The target was pyridoxamine 5'-phosphate oxidase from Burkholderiales.

Target sequence: MGPAHGLSQALHHLIHGQRTATLGTLDADGEVSLSRVPYAVDLQGSSLIIHISALAAHTVHLQRHPRASLLIAEREVDGASVHALPRVSIDVQAKTCTDKVHQRHAQACYLERFPEAESMMQLGDFRFVRLLPLGARQVAGFGAARSLDASAIAQILCMVA

Starting minibinder sequence: NRFHNVPEEKLEALAEDVVAVTRRKVHRDVRELGLDLSPKEIEERIARESEENYGMALSIIYG

In silico complex, binder last:
């Protein structure tokens, strides 16, 4: 076990421990737009799952330009240094779940994490979107930062903690 | 200014969809769990859960 294993465990705990991410998308004019989305982790697909509405700007943005970025961070705590806050930026490719097999799998992953969302699964305006990691930058604390390629971040999503 | 409200008619359609989905779920729960609820209690539950579901949907829509 080396220092990279400790960073990988920290990243795994961060992603699996948080429930929402800031989602960055590009609008029609190429301008950055930010929103907050709940997400689930799909261990089988090495990806993240979101459930988003046709009425939301980020859904329209992703349909036109299916590249996005996610920021997942721990909550700030009074008295703790903001400069050491664990966080990760993840570049992703978005793929909407259009067939029944992908829809059922995404639903199972999402409801495991958000059982209160059961009724929302039947809303006509909503769809599941898979977010496939392309790379990431991790900050685990002071002096503890690294960049990860697609295979490294995918492996960390699925590692046994 | 890119921060526009969702058109009111689309929010009305969403609210109707939320009520319809919630009604089906509540009736399924009553049937499958054998709940002894009056028609009034069923409608009150649908209304309450619909408010919660609509709030969740709006939270995601506005991000």
């Amino acid at each position: 076990m080396g220092p990279a294993h400790g960073l990988s465990q920290a990243l795994h705990h961060l992603i699996h421990g948080q429930r929402t991410a800031t989602l960055g998308t590009l609008d029609a004019d190429g301008e950055v737009s930010l929103s907050r989305v709940p997400y689930a982790v799909d261990l089988q697909g090495s990806s993240l799952i979101i459930h988003i509405s046709a009425l939301a700007a980020h859904t329209v943005h992703l349909q036109r330009h299916p590249r996005a970025s996610l920021l997942i961070a721990e909550r700030e705590v009074d008295g703790a240094s903001v400069h050491a806050l664990p966080r990760v930026s993840i570049d992703v490719q978005a793929k909407t779940c259009t067939d029944k097999v992908h829809q059922r799998h995404a639903q199972a992953c999402y409801l495991e994490r958000f059982p209160e969302a059961e009724s929302m699964m039947q809303l006509g305006d909503f769809r599941f979107v898979r977010l496939l990691p392309l790379g990431a930058r991790q900050v685990a604390g002071f002096g503890a930062a690294r960049s990860l390629d697609a295979s490294a971040i995918a492996q960390i999503l699925c590692m046994v903690a | 200014n890119r921060f526009h409200n969702v058109p009111e008619e689309k929010l009305e359609a969403l609210a109707e969809d939320v009520v319809a989905v919630t009604r089906r779920k509540v009736h399924r729960d009553v049937r499958e769990l054998g709940l002894d609820l009056s028609p009034k209690e069923i409608e009150e539950r649908i209304a309450r859960e619909s408010e919660e579901n609509y709030g969740m949907a709006l939270s995601i829509i506005y991000g």

All structures and binding effects described here were predicted by computation, and none was measured in an experiment.

The first variant combined p.Arg2Lys, in the binder's N-terminal loop, with p.Met56Phe, in helix 2, and ranked worse than the starting design, which remained the reference. Arg2 had formed a salt bridge with target Asp27 and a hydrogen bond to the backbone of target Val32. Lysine kept the charge but only grazed those residues. Phe56 retained methionine's contact with target Met120 and lost the one with Glu116. Either mutation could have been responsible.

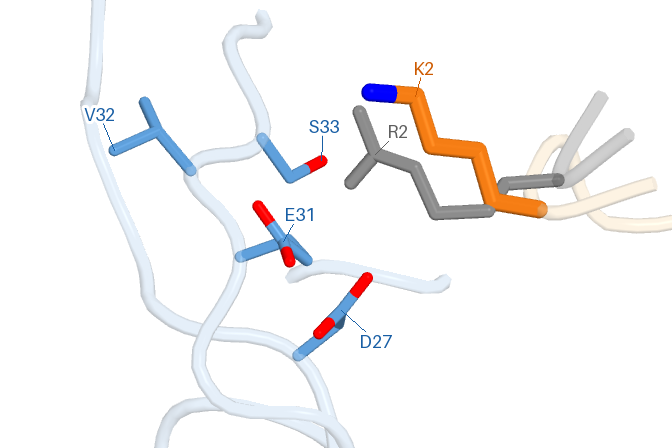
Binder p.Arg2Lys near target Asp27 and Val32, with the old side chain in gray, the new one in orange and target residues in blue. Throughout, dashed lines are the polar contacts of just the one model drawn; a bond that most other predictions lack is treated as absent in the text.

With p.Arg2Ile and the helix 2 mutation p.Ile61Tyr, predicted binding was greatly reduced. Isoleucine could not supply arginine's polar bonds, and tyrosine added bulk where Ile61 had rested against target Ser53 and Leu55. The complex could not be modelled reliably, so the new contacts were unknown.

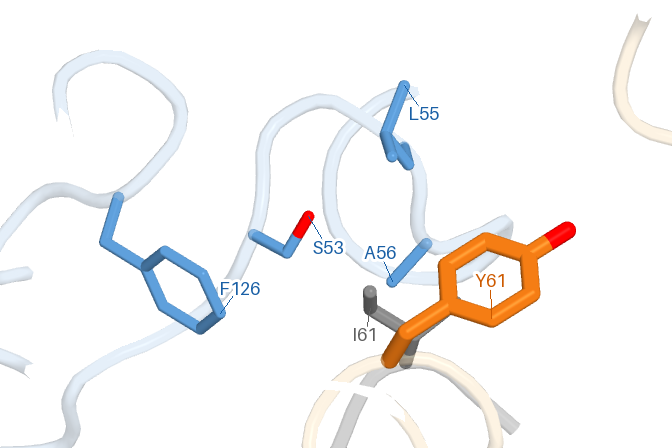
Binder p.Ile61Tyr beside target Ser53, Leu55 and Ala56.

A variant carrying p.Ala57Gly and p.Ile61Ala underperformed badly in silico. Both mutations trimmed helix 2, where Ala57 had touched target Phe126 and Ile61 had met Ser53 and Leu55. No trustworthy binding position emerged. Lost nonpolar surface and glycine's tendency to loosen helices were both plausible causes.

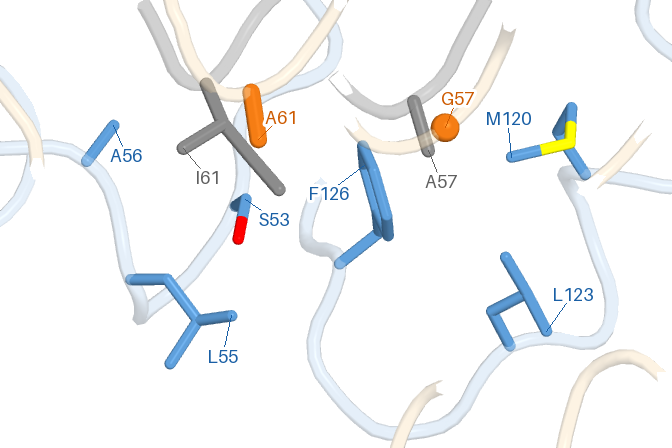
Binder p.Ala57Gly and p.Ile61Ala near target Ser53, Leu55 and Phe126.

Mutating helix 1 with p.Leu14Lys and p.Val21Ala reduced predicted binding. Position 14 traded its packing against target Leu55 for a salt bridge with target Asp125. Alanine hardly reached target Ser119, Gln122 and Leu123, which Val21 had covered, and binder Asp17 lost its contacts with Leu123 and the Gly124 backbone. The new charge pair apparently did not make up for these losses.

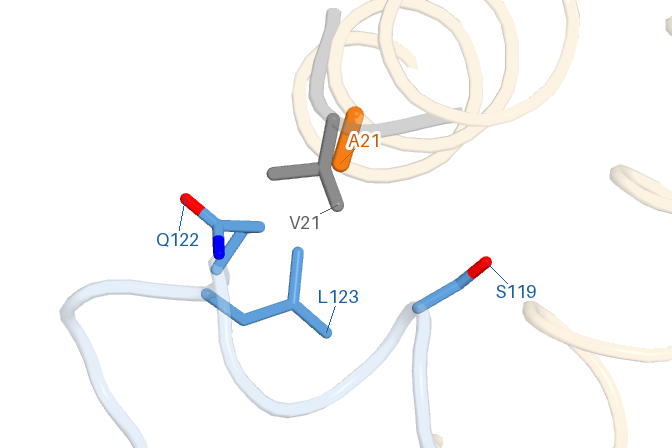
Binder p.Val21Ala facing target Ser119, Gln122 and Leu123.

At the binder's C-terminus, p.Gly63Tyr ranked far worse than the reference. Tyrosine preserved glycine's backbone-to-backbone hydrogen bond with target Arg36, so the contacts did not explain the drop. The position may have needed glycine's small size or conformational freedom.

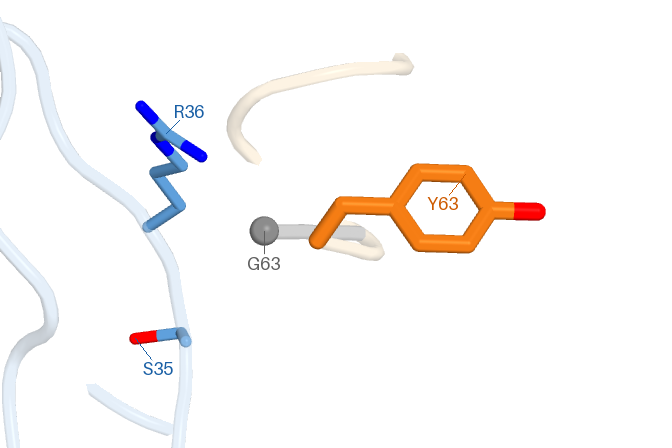
Binder p.Gly63Tyr next to target Ser35 and Arg36.

Together, p.Arg28Ile in helix 1 and p.Asn53Leu in helix 2 improved predicted binding, and this variant became the reference. Asn53 had only brushed target Glu116 and Ser119, whereas leucine settled against Ser119, Met120 and Leu123. Ile28 made no lasting contact, giving up arginine's salt bridge with target Glu118, and binder Met56 parted from Glu116. Covering the nonpolar Met120 and Leu123 side chains was a likely benefit, although neither mutation was tested alone.

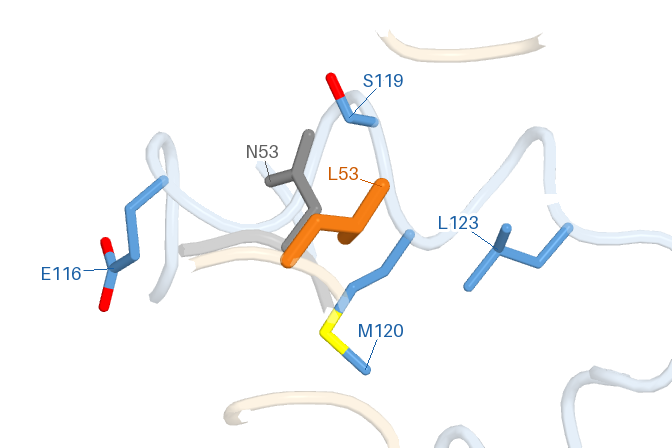
Binder p.Asn53Leu among target Glu116, Ser119, Met120 and Leu123.

In the N-terminal loop, p.Val6Arg underperformed the new reference in silico. Val6 had lain against target Leu55, but arginine found no stable partner. Binder Arg2 also lost its bonds to target Asp27 and Val32, while binder Ile60 exchanged target Pro38 for Met120. The long, charged side chain may have unsettled the loop.

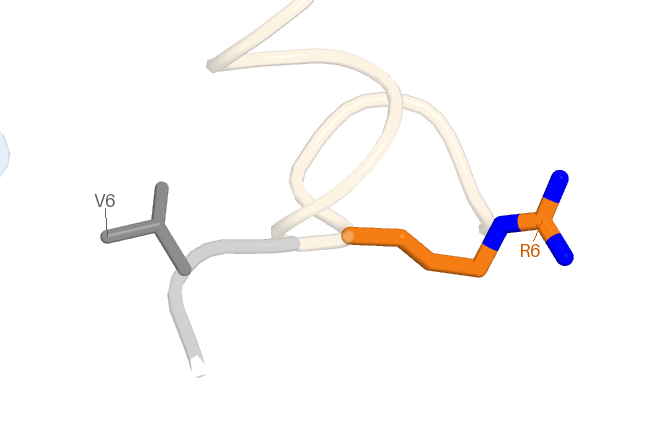
Binder p.Val6Arg, with the old binder overlaid on the new pose and no target residue near enough to draw.

Predicted binding was reduced by p.Asp17Glu in helix 1 combined with p.Ile60Lys in helix 2. Glu17 behaved like aspartate, touching target Leu123, bonding to the Gly124 backbone and staying near the like-charged Asp125. Ile60 had packed against target Pro38, Ile52 and Phe126. Lysine instead hydrogen-bonded to His51 (side chain and backbone) and Tyr110, and lay along Met120 and Phe126. Meanwhile, binder Leu14 lost target Leu55, and binder Val21 lost Ser119 and Leu123. That weaker helix 1 packing may have outweighed the new bonds, but could not be assigned to either mutation.

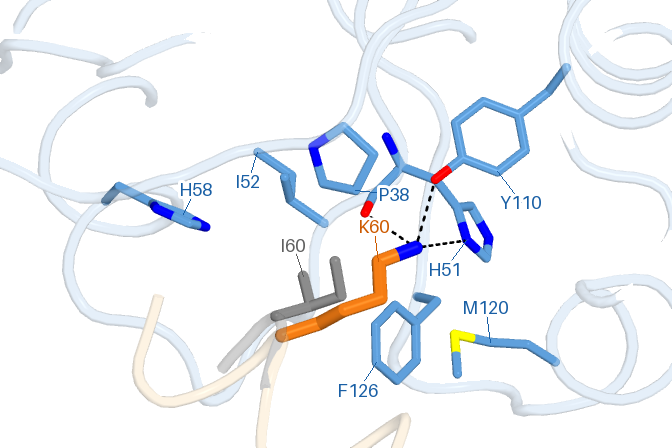
Binder p.Ile60Lys surrounded by target Pro38, His51, Ile52, Tyr110, Met120 and Phe126.

The helix 2 variant p.Leu53His ranked worse. Histidine kept leucine's contact with target Ser119 but not those with Met120 and Leu123. Binder Met56 picked up target Glu116 and Ala117, and binder Ile60 lost Pro38. A polar ring seemed a poorer match than leucine for this largely hydrophobic patch.

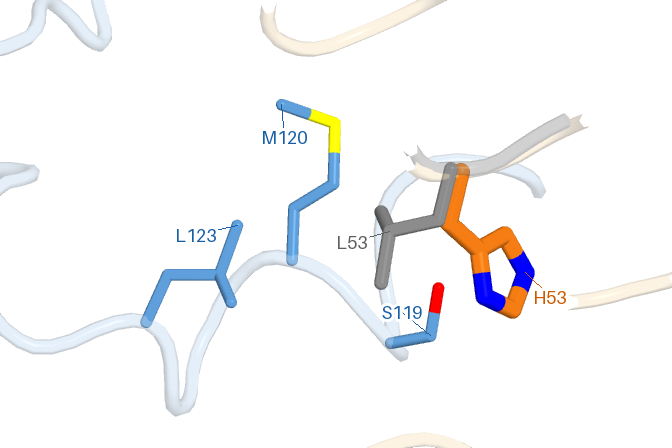
Binder p.Leu53His opposite target Ser119, Met120 and Leu123.

On its own, p.Arg2Val reduced predicted binding. The short, nonpolar valine held no consistent contact, so the loop's salt bridge with target Asp27 and hydrogen bond to Val32 disappeared. A new bond from binder His4 to the backbone of target Leu55 did not appear to compensate.

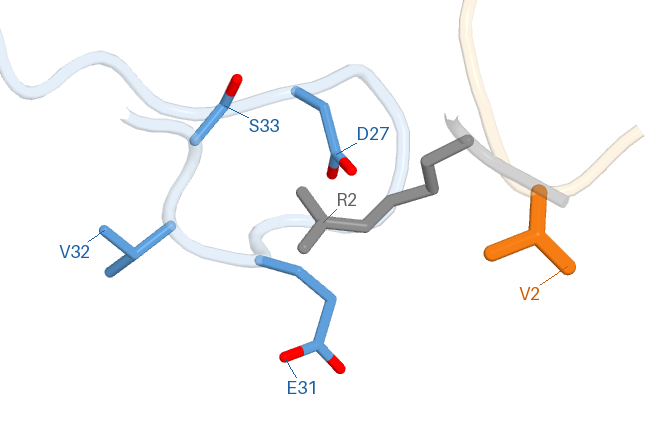
Binder p.Arg2Val near target Asp27, Glu31 and Val32.

The variant p.Ala57Met underperformed by a wide margin in silico. From helix 2, methionine reached target Met120 and Leu123 as well as alanine's partner, Phe126. However, binder Leu53 lost Met120, Leu14 lost target Leu55, and Asp17 lost its bond to the Gly124 backbone. The larger side chain probably crowded its neighbors out of their positions.

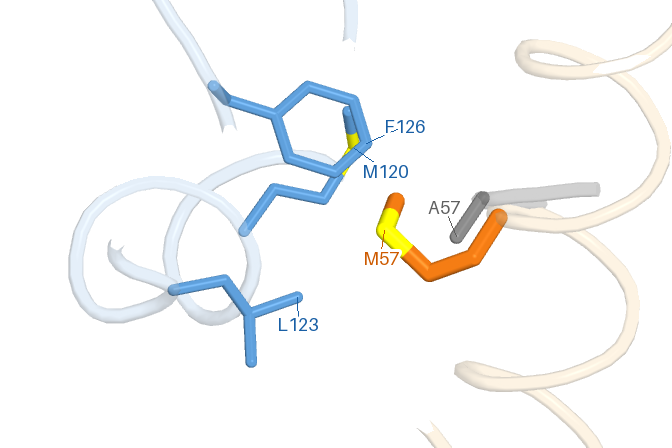
Binder p.Ala57Met against target Met120, Leu123 and Phe126.

Pairing p.Arg2Glu with p.Leu14Tyr greatly reduced predicted binding. Glu2 made no persistent contact, consistent with placing an acid where arginine had paired with target Asp27. In helix 1, Tyr14 kept target Leu55 and added packing and a hydrogen bond with Asp125. Yet binder Lys10 lost Leu55, and Asp17 lost Leu123 and Gly124. Charge reversal, added bulk or both could have contributed.

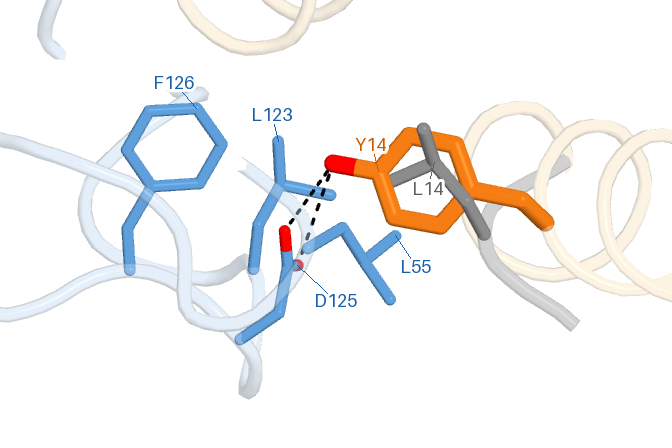
Binder p.Leu14Tyr beside target Leu55, Leu123 and Asp125.

The single mutation p.Ile60Arg outperformed the reference in silico and was carried forward. From helix 2, arginine kept isoleucine's contacts with target Pro38 and Phe126, exchanged Ile52 for Met120, and hydrogen-bonded to the His51 backbone. The gain came even though binder Val6 and Leu14 lost target Leu55 and binder Met56 lost Met120. Arginine's long stem and polar tip probably suited a site offering both nonpolar surface and a backbone acceptor. The earlier lysine had also reached His51, but had lost Pro38 and was accompanied by another mutation.

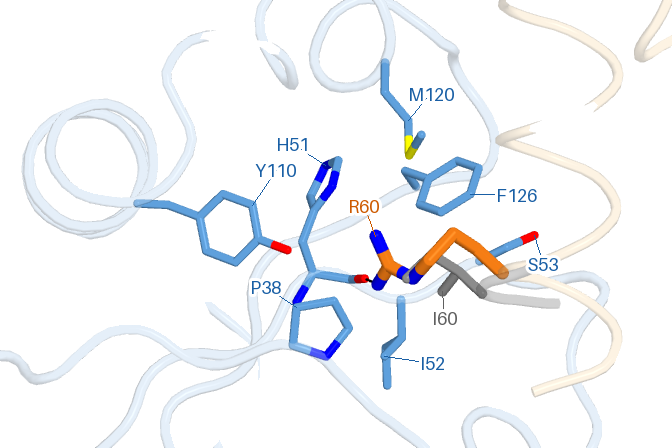
Binder p.Ile60Arg amid target Pro38, His51, Ile52, Met120 and Phe126.

Against this reference, p.Arg2Ser ranked worse. Serine only skimmed target Asp27 and Asp29, replacing neither the loop's salt bridge nor its bond to Val32. Binder Val6 and Leu14 regained target Leu55, but this was not enough. Polarity alone seemed insufficient without arginine's reach and charged tip.

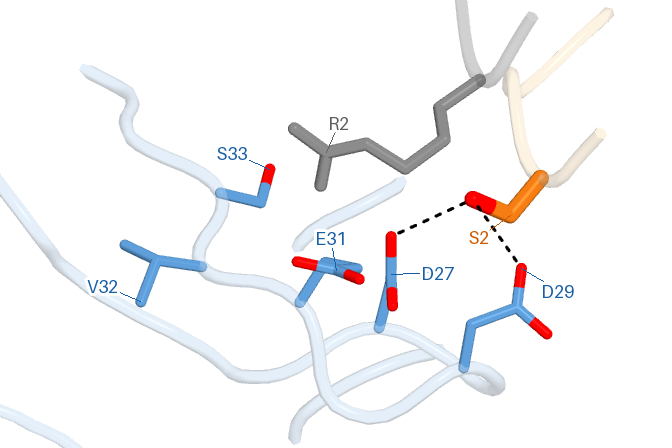
Binder p.Arg2Ser near target Asp27, Asp29 and Val32.

Predicted binding was reduced with p.Gly63Leu. The C-terminal leucine kept the backbone hydrogen bond to target Arg36 and added packing against Ser35. As with tyrosine, no lost contact accounted for the result, again suggesting that a bulky side chain was unwelcome here.

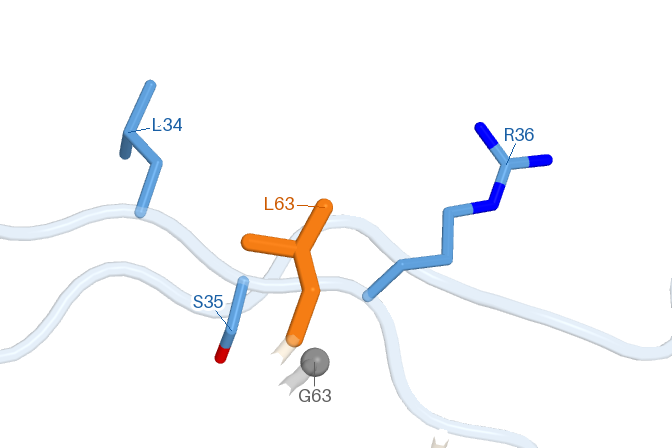
Binder p.Gly63Leu alongside target Leu34, Ser35 and Arg36.

In helix 2, p.Leu53Lys ranked far worse. Lysine hydrogen-bonded to target Ser119 but gave up leucine's packing against Ser119, Met120 and Leu123, and binder Val21 also lost Ser119. Gains elsewhere, including a further bond from binder Arg60 to target His51, did not offset this. Together with the histidine variant, the result pointed to a need for hydrophobic cover.

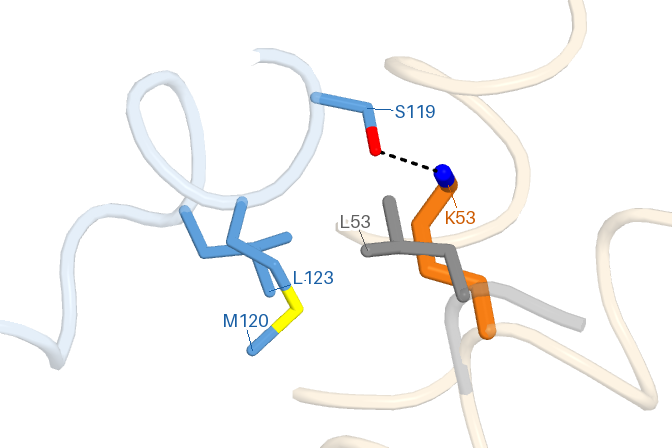
Binder p.Leu53Lys facing target Ser119, Met120 and Leu123.

A variant with p.Lys10Met and p.Lys25His, both in helix 1, underperformed severely in silico. Met10 rested on target Leu55 as lysine had. Lys25 had scarcely met target Ser119, whereas histidine packed against and hydrogen-bonded to Ser119 and Gln122. Binder Val6 and Leu14 also regained Leu55. These added contacts left the decline unexplained, and the reference was retained.

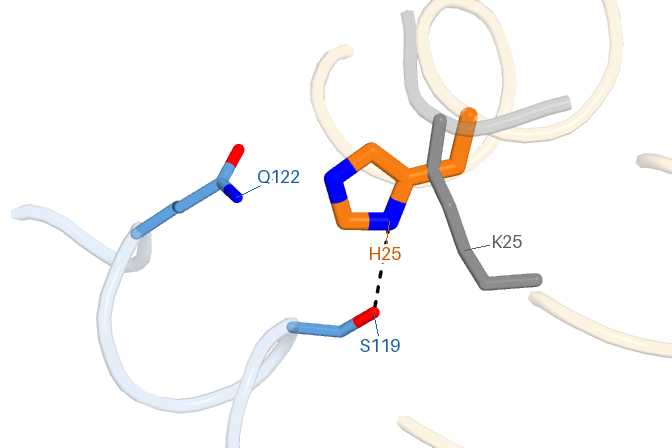
Binder p.Lys25His next to target Ser119 and Gln122.

The best design overall carried p.Arg28Ile, p.Asn53Leu and p.Ile60Arg. It ranked better than the starting design, and its interface was predicted with confidence.

Final minibinder sequence: NRFHNVPEEKLEALAEDVVAVTRRKVHIDVRELGLDLSPKEIEERIARESEELYGMALSRIYG

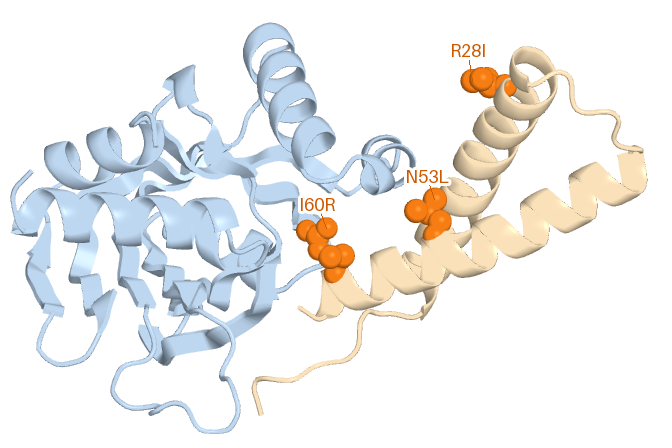
The whole final complex, with the target in pale blue, the binder in pale orange and side chains that differ from the start as orange spheres.

The predictions favored a binder that covered the target's Met120, Leu123 and Phe126 surface with closely fitting side chains. On helix 2, that meant hydrophobic leucine at 53, small alanine at 57, and arginine at 60, which combined packing with a hydrogen bond to the target's His51 backbone. At the binder's ends, the preferences were arginine at 2, reaching target Asp27 and Val32, and glycine at 63, bonding to the Arg36 backbone. Binder Val18 and Val21 covered target Leu123, Asp17 bonded to Gly124, and Lys10 and Ile61 met Leu55, although none of these was tested by a single mutation.

The predictions argued against replacing binder Arg2, putting arginine at 6, placing polar or charged residues at 53, and adding bulk at 57 or 63. Extra contacts were no guarantee of better predicted binding, particularly when they displaced existing packing.